Interviewer: The target is a TIGR04076 family protein: MKKVKITVMRKACYEDLISKYENPIEHACDVEEGKVYIANGWNRPENFCESAWSTISPFVLALSCGGEDIYDGWMKNKKSAMISCNDGFRPVSFLIEAIDK

The starting antibody Fv, numbered sequentially along each chain, is: VH: QVQLQESGPGLVKPSQTLSLTCSFSGFSFTDIAIIIGWIRQPSGKGLEWLAHIWAVGIIIYNPSLKSRLTISKDTSKNQVSLKITSVTAADTAVYFCARWNMEEGAALSWGQGTLVTVSS VL: DIQMTQSTSSLSASVGDRVTITCRASQSIDGYLNWYQQKPGKAVKLLIYWASTLYSGVPSRFSGSGSGTDYTLTISSLQQEDFATYFCQQVDSNPFTFGQGTKLEIK

Folding the sequences together gives this model.
């Protein structure tokens, strides 16, 4: 299987939605933009968020298997995907790229 | 309870397109972790994995067959279809569909299979 | 492609026997291996995934082990309903290839 690089690209914050709908929380996700994880097909990388993994793992596996052009012309790099976690207030965007090896 | 059933033409002539349908029940094909896969077995032979499709529309194919395979889904009908173009006698097999899941990495539930014969 | 070899195509045994079925991969598959049971006229059943994890509802007499390239399925005390063909499958690399099968027959 090809290795897949997962890069934390952007943390968003929808302050208007948070102020209107969310109760105060003690801790938000503290992952840093620019952090890189390496995935090997089926397996979640060490310390990678389980919730985010549930949304991105099909894309990781497909790219690990040599899949290309997900959704027919979606990504400029055909060996990649852009997927967010499932947090509606503070979504994190992940760039998912097949790499050689 | 999870059930899958394959349907197909029974007999197909060489060079034609083979079309198969997997109809399923007992689970929602909206869960991002669920995969429908196709496997075939020629008479008295081993199993050959053909393709996977996820509920989100991601697809992977067996590389040796990729140019002839098309997998698609119709979520509203609880169906997944497989087409194989330009068939030959080598495509004669029992065709199975199966429900896979990302968590197990395995075919959890299989249909009974449908025989397709490619013959003049 | 990763070639999966089940060196024994047919195996005879009696009820109560301990049976071991082997599977070898042409390269390391890091435990990404499934075991299935097939009977004529019946749907194929998953027994073991990730080399050693017993699937829900499968009797505890089935177990799997192995690592790297060498894997085994063990039936600790063979029952009448266990006479079937057993296939391994690797899920490390596309295409997800199967072994040729081992037919377990009553002696």

Designer: The structures and binding effects are all computed rather than measured, so they may be mistaken.

Interviewer: Take heavy-chain Val56Leu, in CDR-H2, where the valine makes a backbone hydrogen bond to target Tyr71. Is this mutant a better binder than the starting design?

Designer: No, they're predicted to be on par, so the starting design remains the current lead. Leucine keeps the hydrogen bond and also rests against target Phe59, but that extra contact seems to add little.

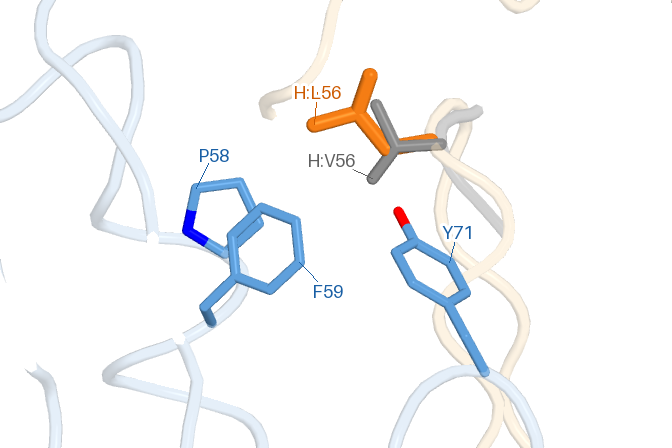
Heavy-chain Val56Leu beside target Pro58, Phe59 and Tyr71, with the old side chain in gray, the new one in orange and target residues in blue. Dashes in these pictures mark polar contacts in a single prediction; the description keeps to bonds found in a majority of the models.

Interviewer: Heavy-chain Val56Met replaces the same hydrogen-bonded valine. If I only have budget for mutants that improve binding, does it qualify?

Designer: It doesn't; predicted binding is flat, and valine stays. Methionine lies against target Pro58, and the bond to target Tyr71 is gone. The position appears to tolerate longer hydrophobic side chains without profiting from them.

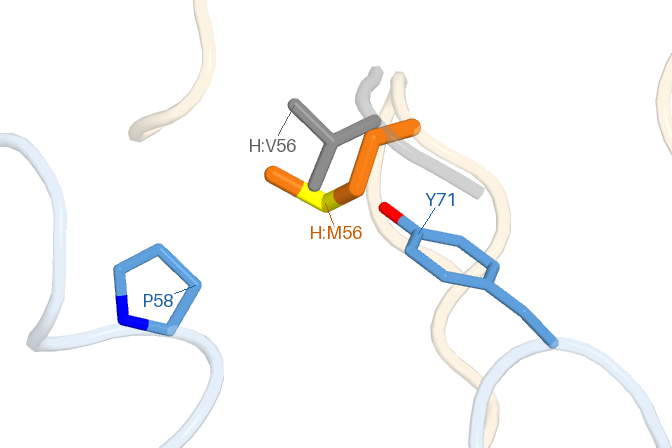
Heavy-chain Val56Met with target Pro58 and Tyr71.

Interviewer: Now heavy-chain Ile32Pro comes with light-chain Trp50Ser. The CDR-H1 isoleucine sits against target Thr55 and Pro58, while the CDR-L2 tryptophan has no lasting contact with the target. Does this mutant outperform the current lead?

Designer: Yes, it's predicted to outperform, and both mutations carry forward. The proline only grazes target Ser54 and Pro58, and the serine finds no stable partner. Heavy-chain Ile58 gains contact with target Ala62, while light-chain Val91 loses its backbone hydrogen bond to target Trp42. Those contacts don't readily explain the gain. Proline may stiffen its loop, but neither mutation can take the credit alone.

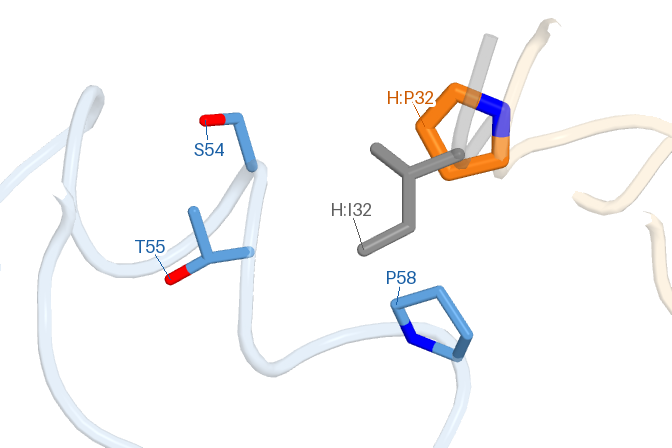
Heavy-chain Ile32Pro with target Ser54, Thr55 and Pro58.

Interviewer: In CDR-H3, heavy-chain Gly105 just brushes target Trp42. Is Gly105Ile a neutral change?

Designer: No, it's predicted to be beneficial, and this mutant becomes the current lead. Isoleucine reaches target Met1 and Leu61. It probably covers hydrophobic surface that glycine, having no side chain, leaves open.

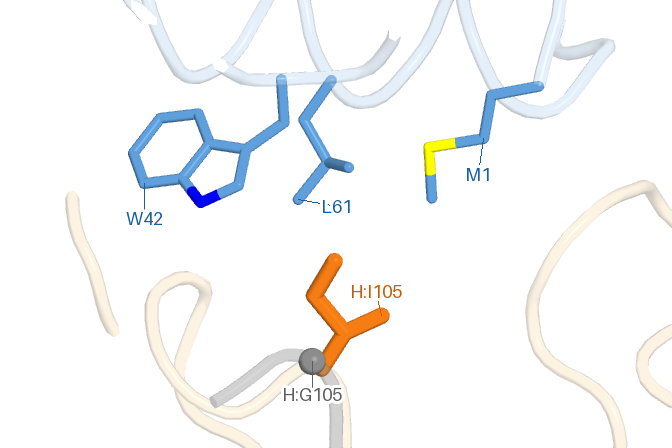
Heavy-chain Gly105Ile with target Met1, Trp42 and Leu61.

Interviewer: Heavy-chain Ile58, in CDR-H2, nestles against target Pro58, Phe59 and Ala62. Is Ile58Tyr good or bad for binding?

Designer: Very bad, by the prediction, so isoleucine stays. The mutant has no reliably modelled binding arrangement, which leaves no new contacts to describe. My inference is that a bulky ring with a polar tip fits poorly against this hydrophobic face of the target helix.

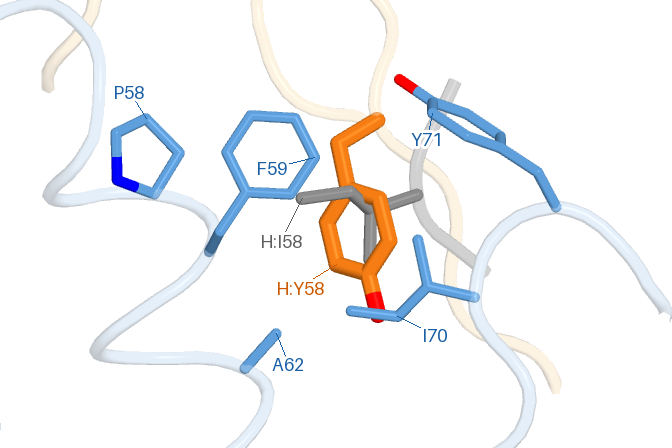
Heavy-chain Ile58Tyr with target Pro58, Phe59, Ala62, Ile70 and Tyr71.

Interviewer: Heavy-chain Ala55 is in the same loop but makes no consistent contact with the target. Is the Ala55Ser version a better binder than the current lead?

Designer: No, their computed binding is about equal, and alanine is kept. Serine doesn't engage the target either, so its added hydroxyl presumably has little to contribute.

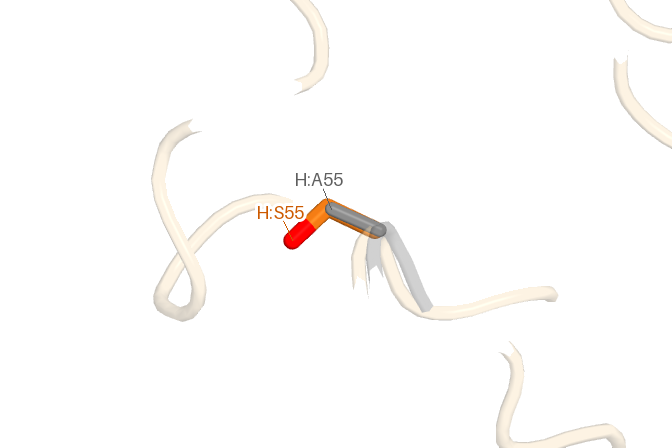
Heavy-chain Ala55Ser, with no target residue near enough to be drawn.

Interviewer: Consider heavy-chain Ile35Met with heavy-chain Ile58Glu. Ile35, in CDR-H1, lightly touches target Leu61, and Ile58 covers target Pro58, Phe59 and Ala62. Does this pair earn a place in my budget?

Designer: It doesn't; predicted binding falls sharply, and the pair is dropped. The modelled complex is too uncertain to read contacts from. Putting a charged glutamate on a nonpolar patch is likely costly, because it must shed water without gaining a partner, though the methionine may also contribute.

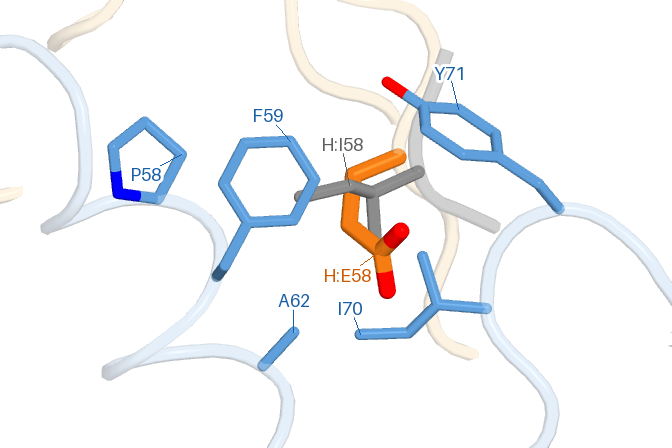
Heavy-chain Ile58Glu with target Pro58, Phe59, Ala62, Ile70 and Tyr71.

Interviewer: Another heavy-chain pair is Ile60Ser and Ile105Leu. Ile60, in CDR-H2, meets target Ala62 and Gly67, and Ile105 meets target Met1 and Leu61. Does this mutant outperform the current lead?

Designer: No, it's expected to underperform by a wide margin, so both isoleucines stay. Serine has no stable hold on the target, and leucine keeps target Leu61 but loses Met1. Heavy-chain Trp54 also loses its contact with target Leu61. The hydrophobic packing seems to loosen in several places, and this mutant can't tell us how to divide the blame.

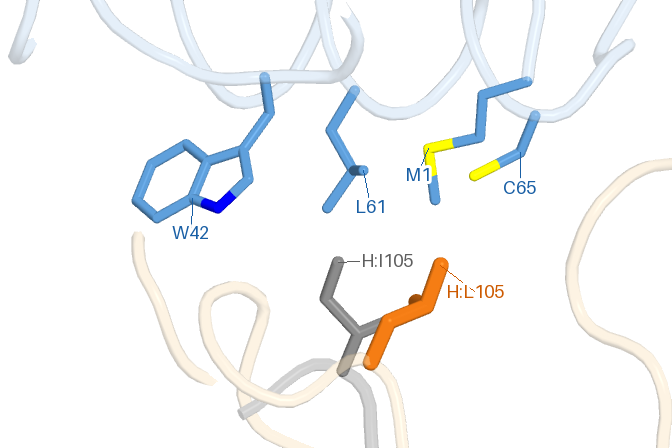
Heavy-chain Ile105Leu with target Met1, Trp42, Leu61 and Cys65.

Interviewer: Heavy-chain Met102, in CDR-H3, makes a backbone hydrogen bond to target Trp42 and fits among target Trp42, Ser57, Pro58 and Leu61. Is Met102His neutral for binding?

Designer: No, it's predicted to be detrimental, and methionine is retained. Histidine still leans on target Trp42, as heavy-chain Glu103 now does, but the hydrogen bond and the helix contacts disappear. A flexible, nonpolar methionine can probably follow the surface between the tryptophan and the helix better than a rigid, more polar ring.

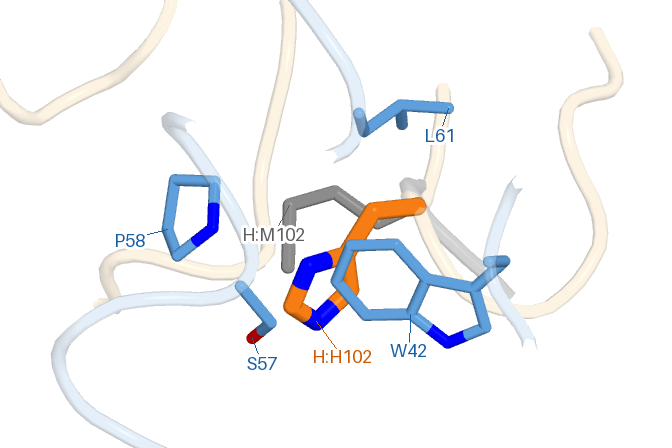
Heavy-chain Met102His with target Trp42, Ser57, Pro58 and Leu61.

Interviewer: Back to heavy-chain Ile35 and its glancing contact with target Leu61. Good or bad for binding: Ile35Val?

Designer: Bad, in the prediction, so the current lead stands. Valine is one carbon smaller and no longer reaches the target consistently. So faint a contact may not be the whole explanation, and the isoleucine could also be supporting the neighbouring binding loops.

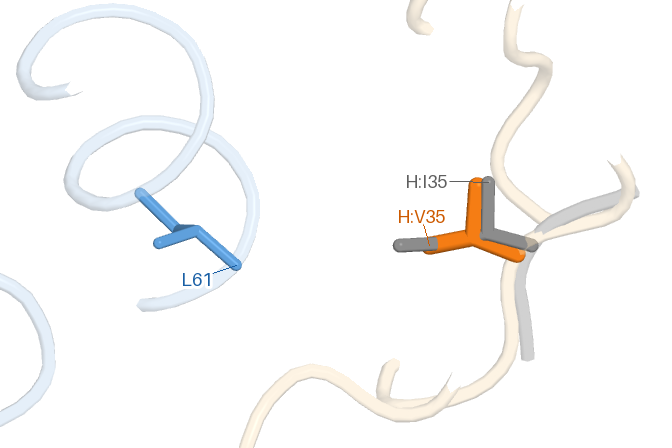
Heavy-chain Ile35Val with target Leu61.

Interviewer: Next, heavy-chain Val56Ala is paired with light-chain Ser28Asn. In the current lead, the valine touches target Phe59 as well as bonding to target Tyr71, while the CDR-L1 serine has no regular target partner. Is this version the better binder?

Designer: No, it's predicted to be a poorer one, and neither mutation is kept. Alanine preserves the backbone bond but loses target Phe59, and the asparagine doesn't engage the target. Heavy-chain Ile58 and Ile60 both lose target Ala62. Since leucine and methionine are tolerated in place of this valine, alanine may be too small to seat the loop, although I can't exclude an effect of the asparagine.

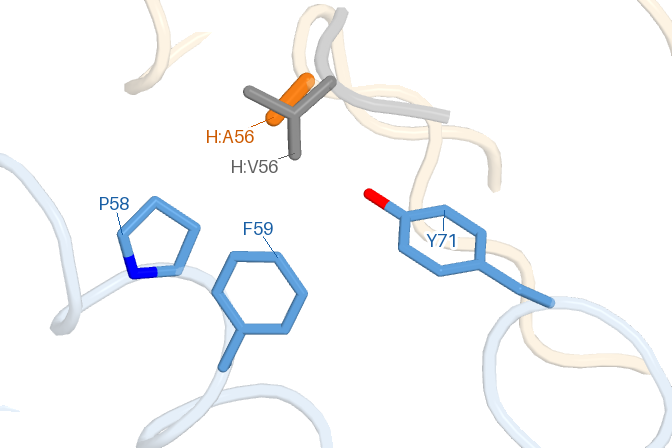
Heavy-chain Val56Ala with target Pro58, Phe59 and Tyr71.

Interviewer: Heavy-chain Trp54Met and Ile58Pro both fall in CDR-H2. The tryptophan lies across target Pro58, Leu61 and Ala62, and the isoleucine across target Pro58, Phe59 and Ala62. Does this mutant qualify for the budget?

Designer: It doesn't; computed binding drops a long way, so it is set aside. Methionine keeps target Pro58 and Leu61 but loses Ala62, while proline keeps the isoleucine's partners and adds target Ile70. Heavy-chain Val56 loses its bond to target Tyr71, and heavy-chain Ile60 loses target Gly67. Proline's constrained backbone may distort the loop, and removing the broad tryptophan ring may thin the packing.

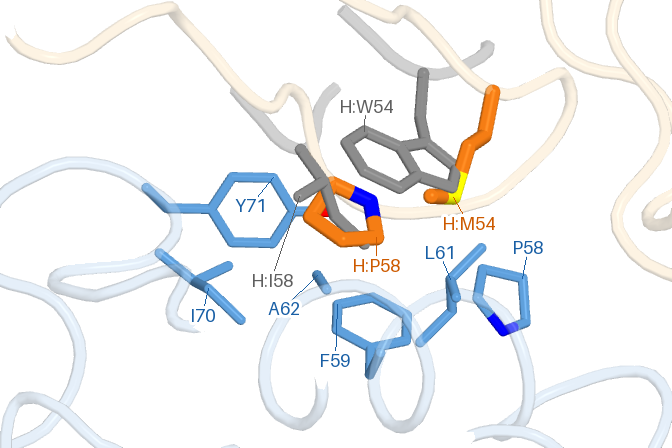
Heavy-chain Trp54Met and Ile58Pro with target Pro58, Phe59, Leu61, Ala62, Ile70 and Tyr71.

Interviewer: Light-chain Phe96, in CDR-L3, rests on target Cys65. Does Phe96Trp outperform the current lead?

Designer: No, it underperforms in the prediction, and phenylalanine stays. Tryptophan touches the same cysteine, so the contacts don't explain the loss. The larger ring may crowd the region where the heavy and light chains meet.

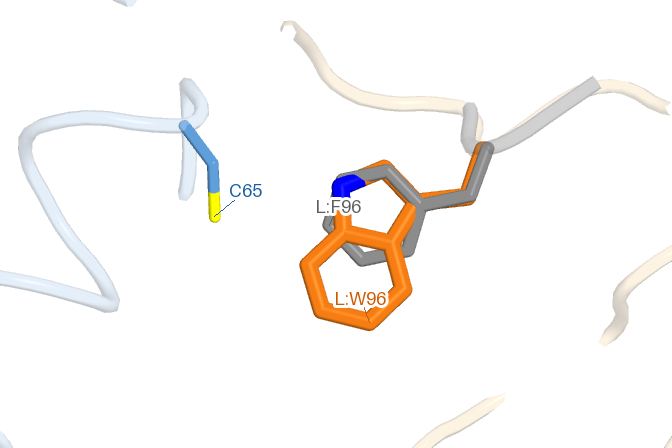
Light-chain Phe96Trp with target Cys65.

Interviewer: Now take heavy-chain Met102Phe with light-chain Asn94Thr. The methionine spans target Trp42, Ser57, Pro58 and Leu61, and the CDR-L3 asparagine shares a backbone-to-backbone hydrogen bond with target Cys65. Is the combination neutral?

Designer: No, it's modelled as detrimental and isn't carried forward. Phenylalanine retains only target Leu61, and the backbone bond to target Trp42 goes too. Threonine keeps its backbone bond to target Cys65, adds another hydrogen bond to that backbone and packs against the residue. I suspect the phenylalanine, since histidine also fares poorly there, but the two effects aren't separated.

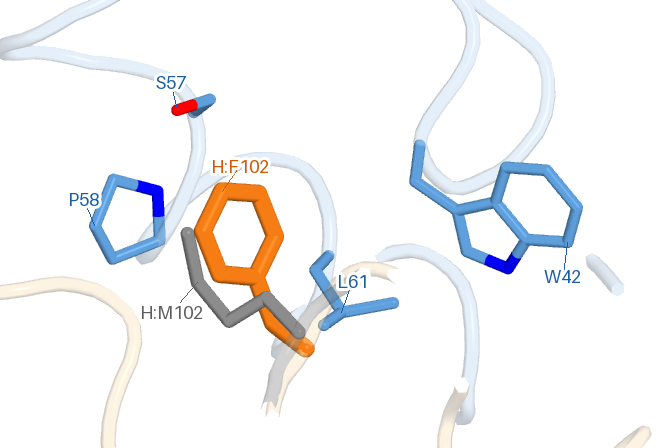
Heavy-chain Met102Phe with target Trp42, Ser57, Pro58 and Leu61.

Interviewer: Heavy-chain Ile35 skims target Leu61, and light-chain Tyr32, in CDR-L1, lies against target Met1. Are heavy-chain Ile35Lys and light-chain Tyr32Met together good or bad?

Designer: Very bad for predicted binding, so the current lead is unchanged. No trustworthy model of the complex emerges. Lysine may bring a charge into a nonpolar spot where even valine is unfavorable, and losing the tyrosine ring could add to the cost.

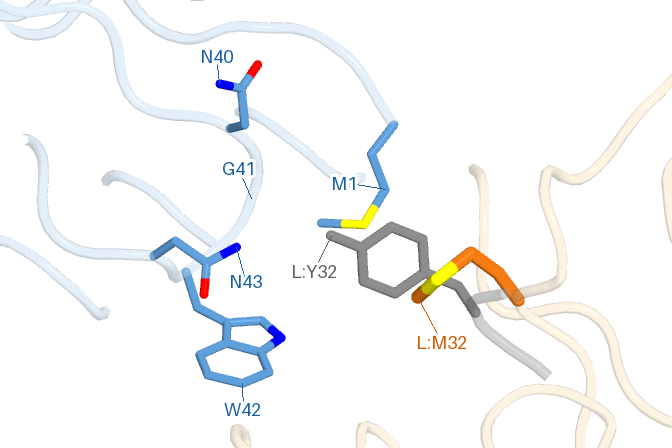
Light-chain Tyr32Met with target Met1, Asn40, Gly41, Trp42 and Asn43.

Interviewer: Light-chain Asn94Tyr replaces the asparagine whose backbone bonds to target Cys65. Is this version a better binder than the current lead?

Designer: Yes, it's predicted to be far better, and it becomes the current lead. Tyrosine preserves the backbone bond and also presses against the cysteine. Heavy-chain Glu103 gains contact with target Trp42, while heavy-chain Ile60 loses target Ala62. The ring probably covers the end of the helix more fully than a small side chain can.

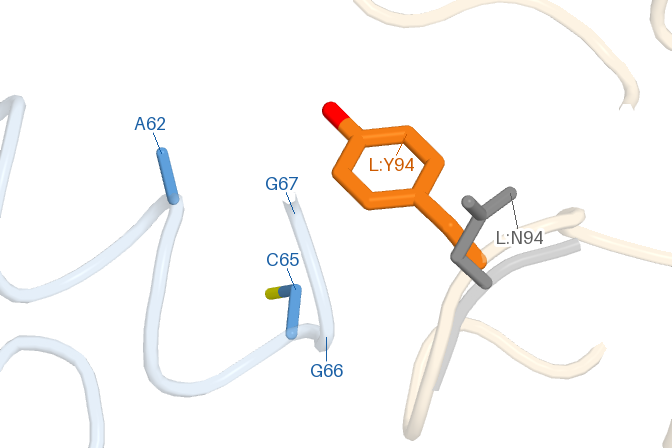
Light-chain Asn94Tyr with target Ala62, Cys65, Gly66 and Gly67.

Interviewer: What about heavy-chain Ile105Leu with light-chain Val91Ile? The isoleucine contacts target Met1 and Leu61, and the CDR-L3 valine only brushes target Met1 and Cys65. Does this pair qualify as an improvement worth paying for?

Designer: It doesn't; predicted binding is flat, so neither is adopted. Leucine trades target Met1 for Trp42, and the new light-chain isoleucine grazes target Met1, Trp42 and Cys65. Heavy-chain Met102 and Glu103 exchange their packing against target Trp42 for backbone hydrogen bonds to it, and light-chain Tyr32 now touches it. These shifts seem to cancel out. Leucine's tolerance here also suggests, without proving, that heavy-chain Ile60Ser drives the large loss in the earlier pair.

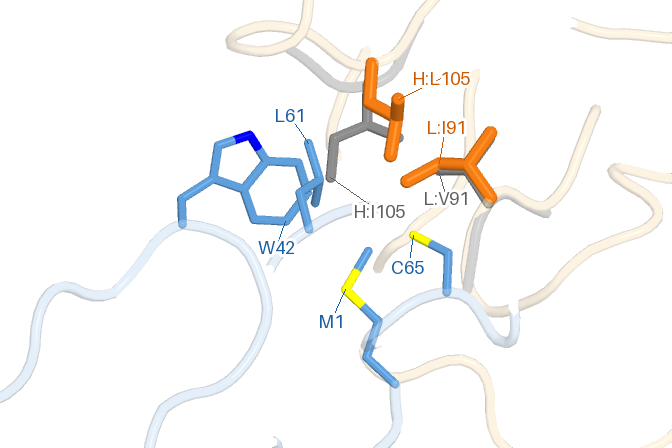
Heavy-chain Ile105Leu and light-chain Val91Ile with target Met1, Trp42, Leu61 and Cys65.

Interviewer: Which design comes out best overall?

Designer: The one carrying heavy-chain Ile32Pro and Gly105Ile with light-chain Trp50Ser and Asn94Tyr. It is predicted to bind far better than the start, and its interface is modelled with confidence. Its sequence is: VH: QVQLQESGPGLVKPSQTLSLTCSFSGFSFTDPAIIIGWIRQPSGKGLEWLAHIWAVGIIIYNPSLKSRLTISKDTSKNQVSLKITSVTAADTAVYFCARWNMEEIAALSWGQGTLVTVSS VL: DIQMTQSTSSLSASVGDRVTITCRASQSIDGYLNWYQQKPGKAVKLLIYSASTLYSGVPSRFSGSGSGTDYTLTISSLQQEDFATYFCQQVDSYPFTFGQGTKLEIK

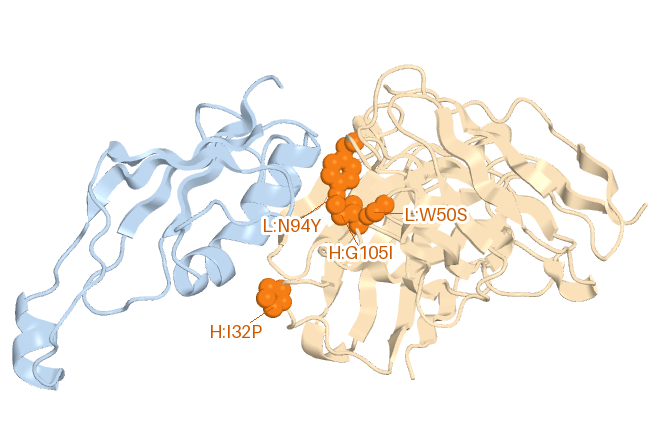
The whole final complex, with the target in pale blue, the binder in pale orange and the side chains that differ from the start as orange spheres.

Interviewer: So what does this target want from a binder?

Designer: The predictions favor hydrophobic cover along the target helix from Ser57 to Cys65, extending to target Trp42 and Met1. On the heavy chain, that means tryptophan at 54, a nonpolar side chain at least as large as valine at 56, and isoleucine at 35, 58 and 60, though the evidence for 54, 60 and the size limit at 56 comes from paired mutations. Heavy-chain 102 does best with flexible methionine, and 105 with a branched hydrophobic residue such as isoleucine.

On the light chain, they favor tyrosine at 94 and phenylalanine at 96, both against target Cys65. In the final model, light-chain Tyr32 also rests on target Met1, light-chain Asp92 hydrogen-bonds to that residue's backbone, and light-chain Asp30 forms a salt bridge with target Lys101, although no mutant isolates their value.

The predictions argue against tyrosine at heavy-chain 58, valine at heavy-chain 35, rings at heavy-chain 102 and tryptophan at light-chain 96. The paired mutants further suggest avoiding proline at heavy-chain 58, and keeping charged or small polar side chains out of the isoleucine positions that face the helix.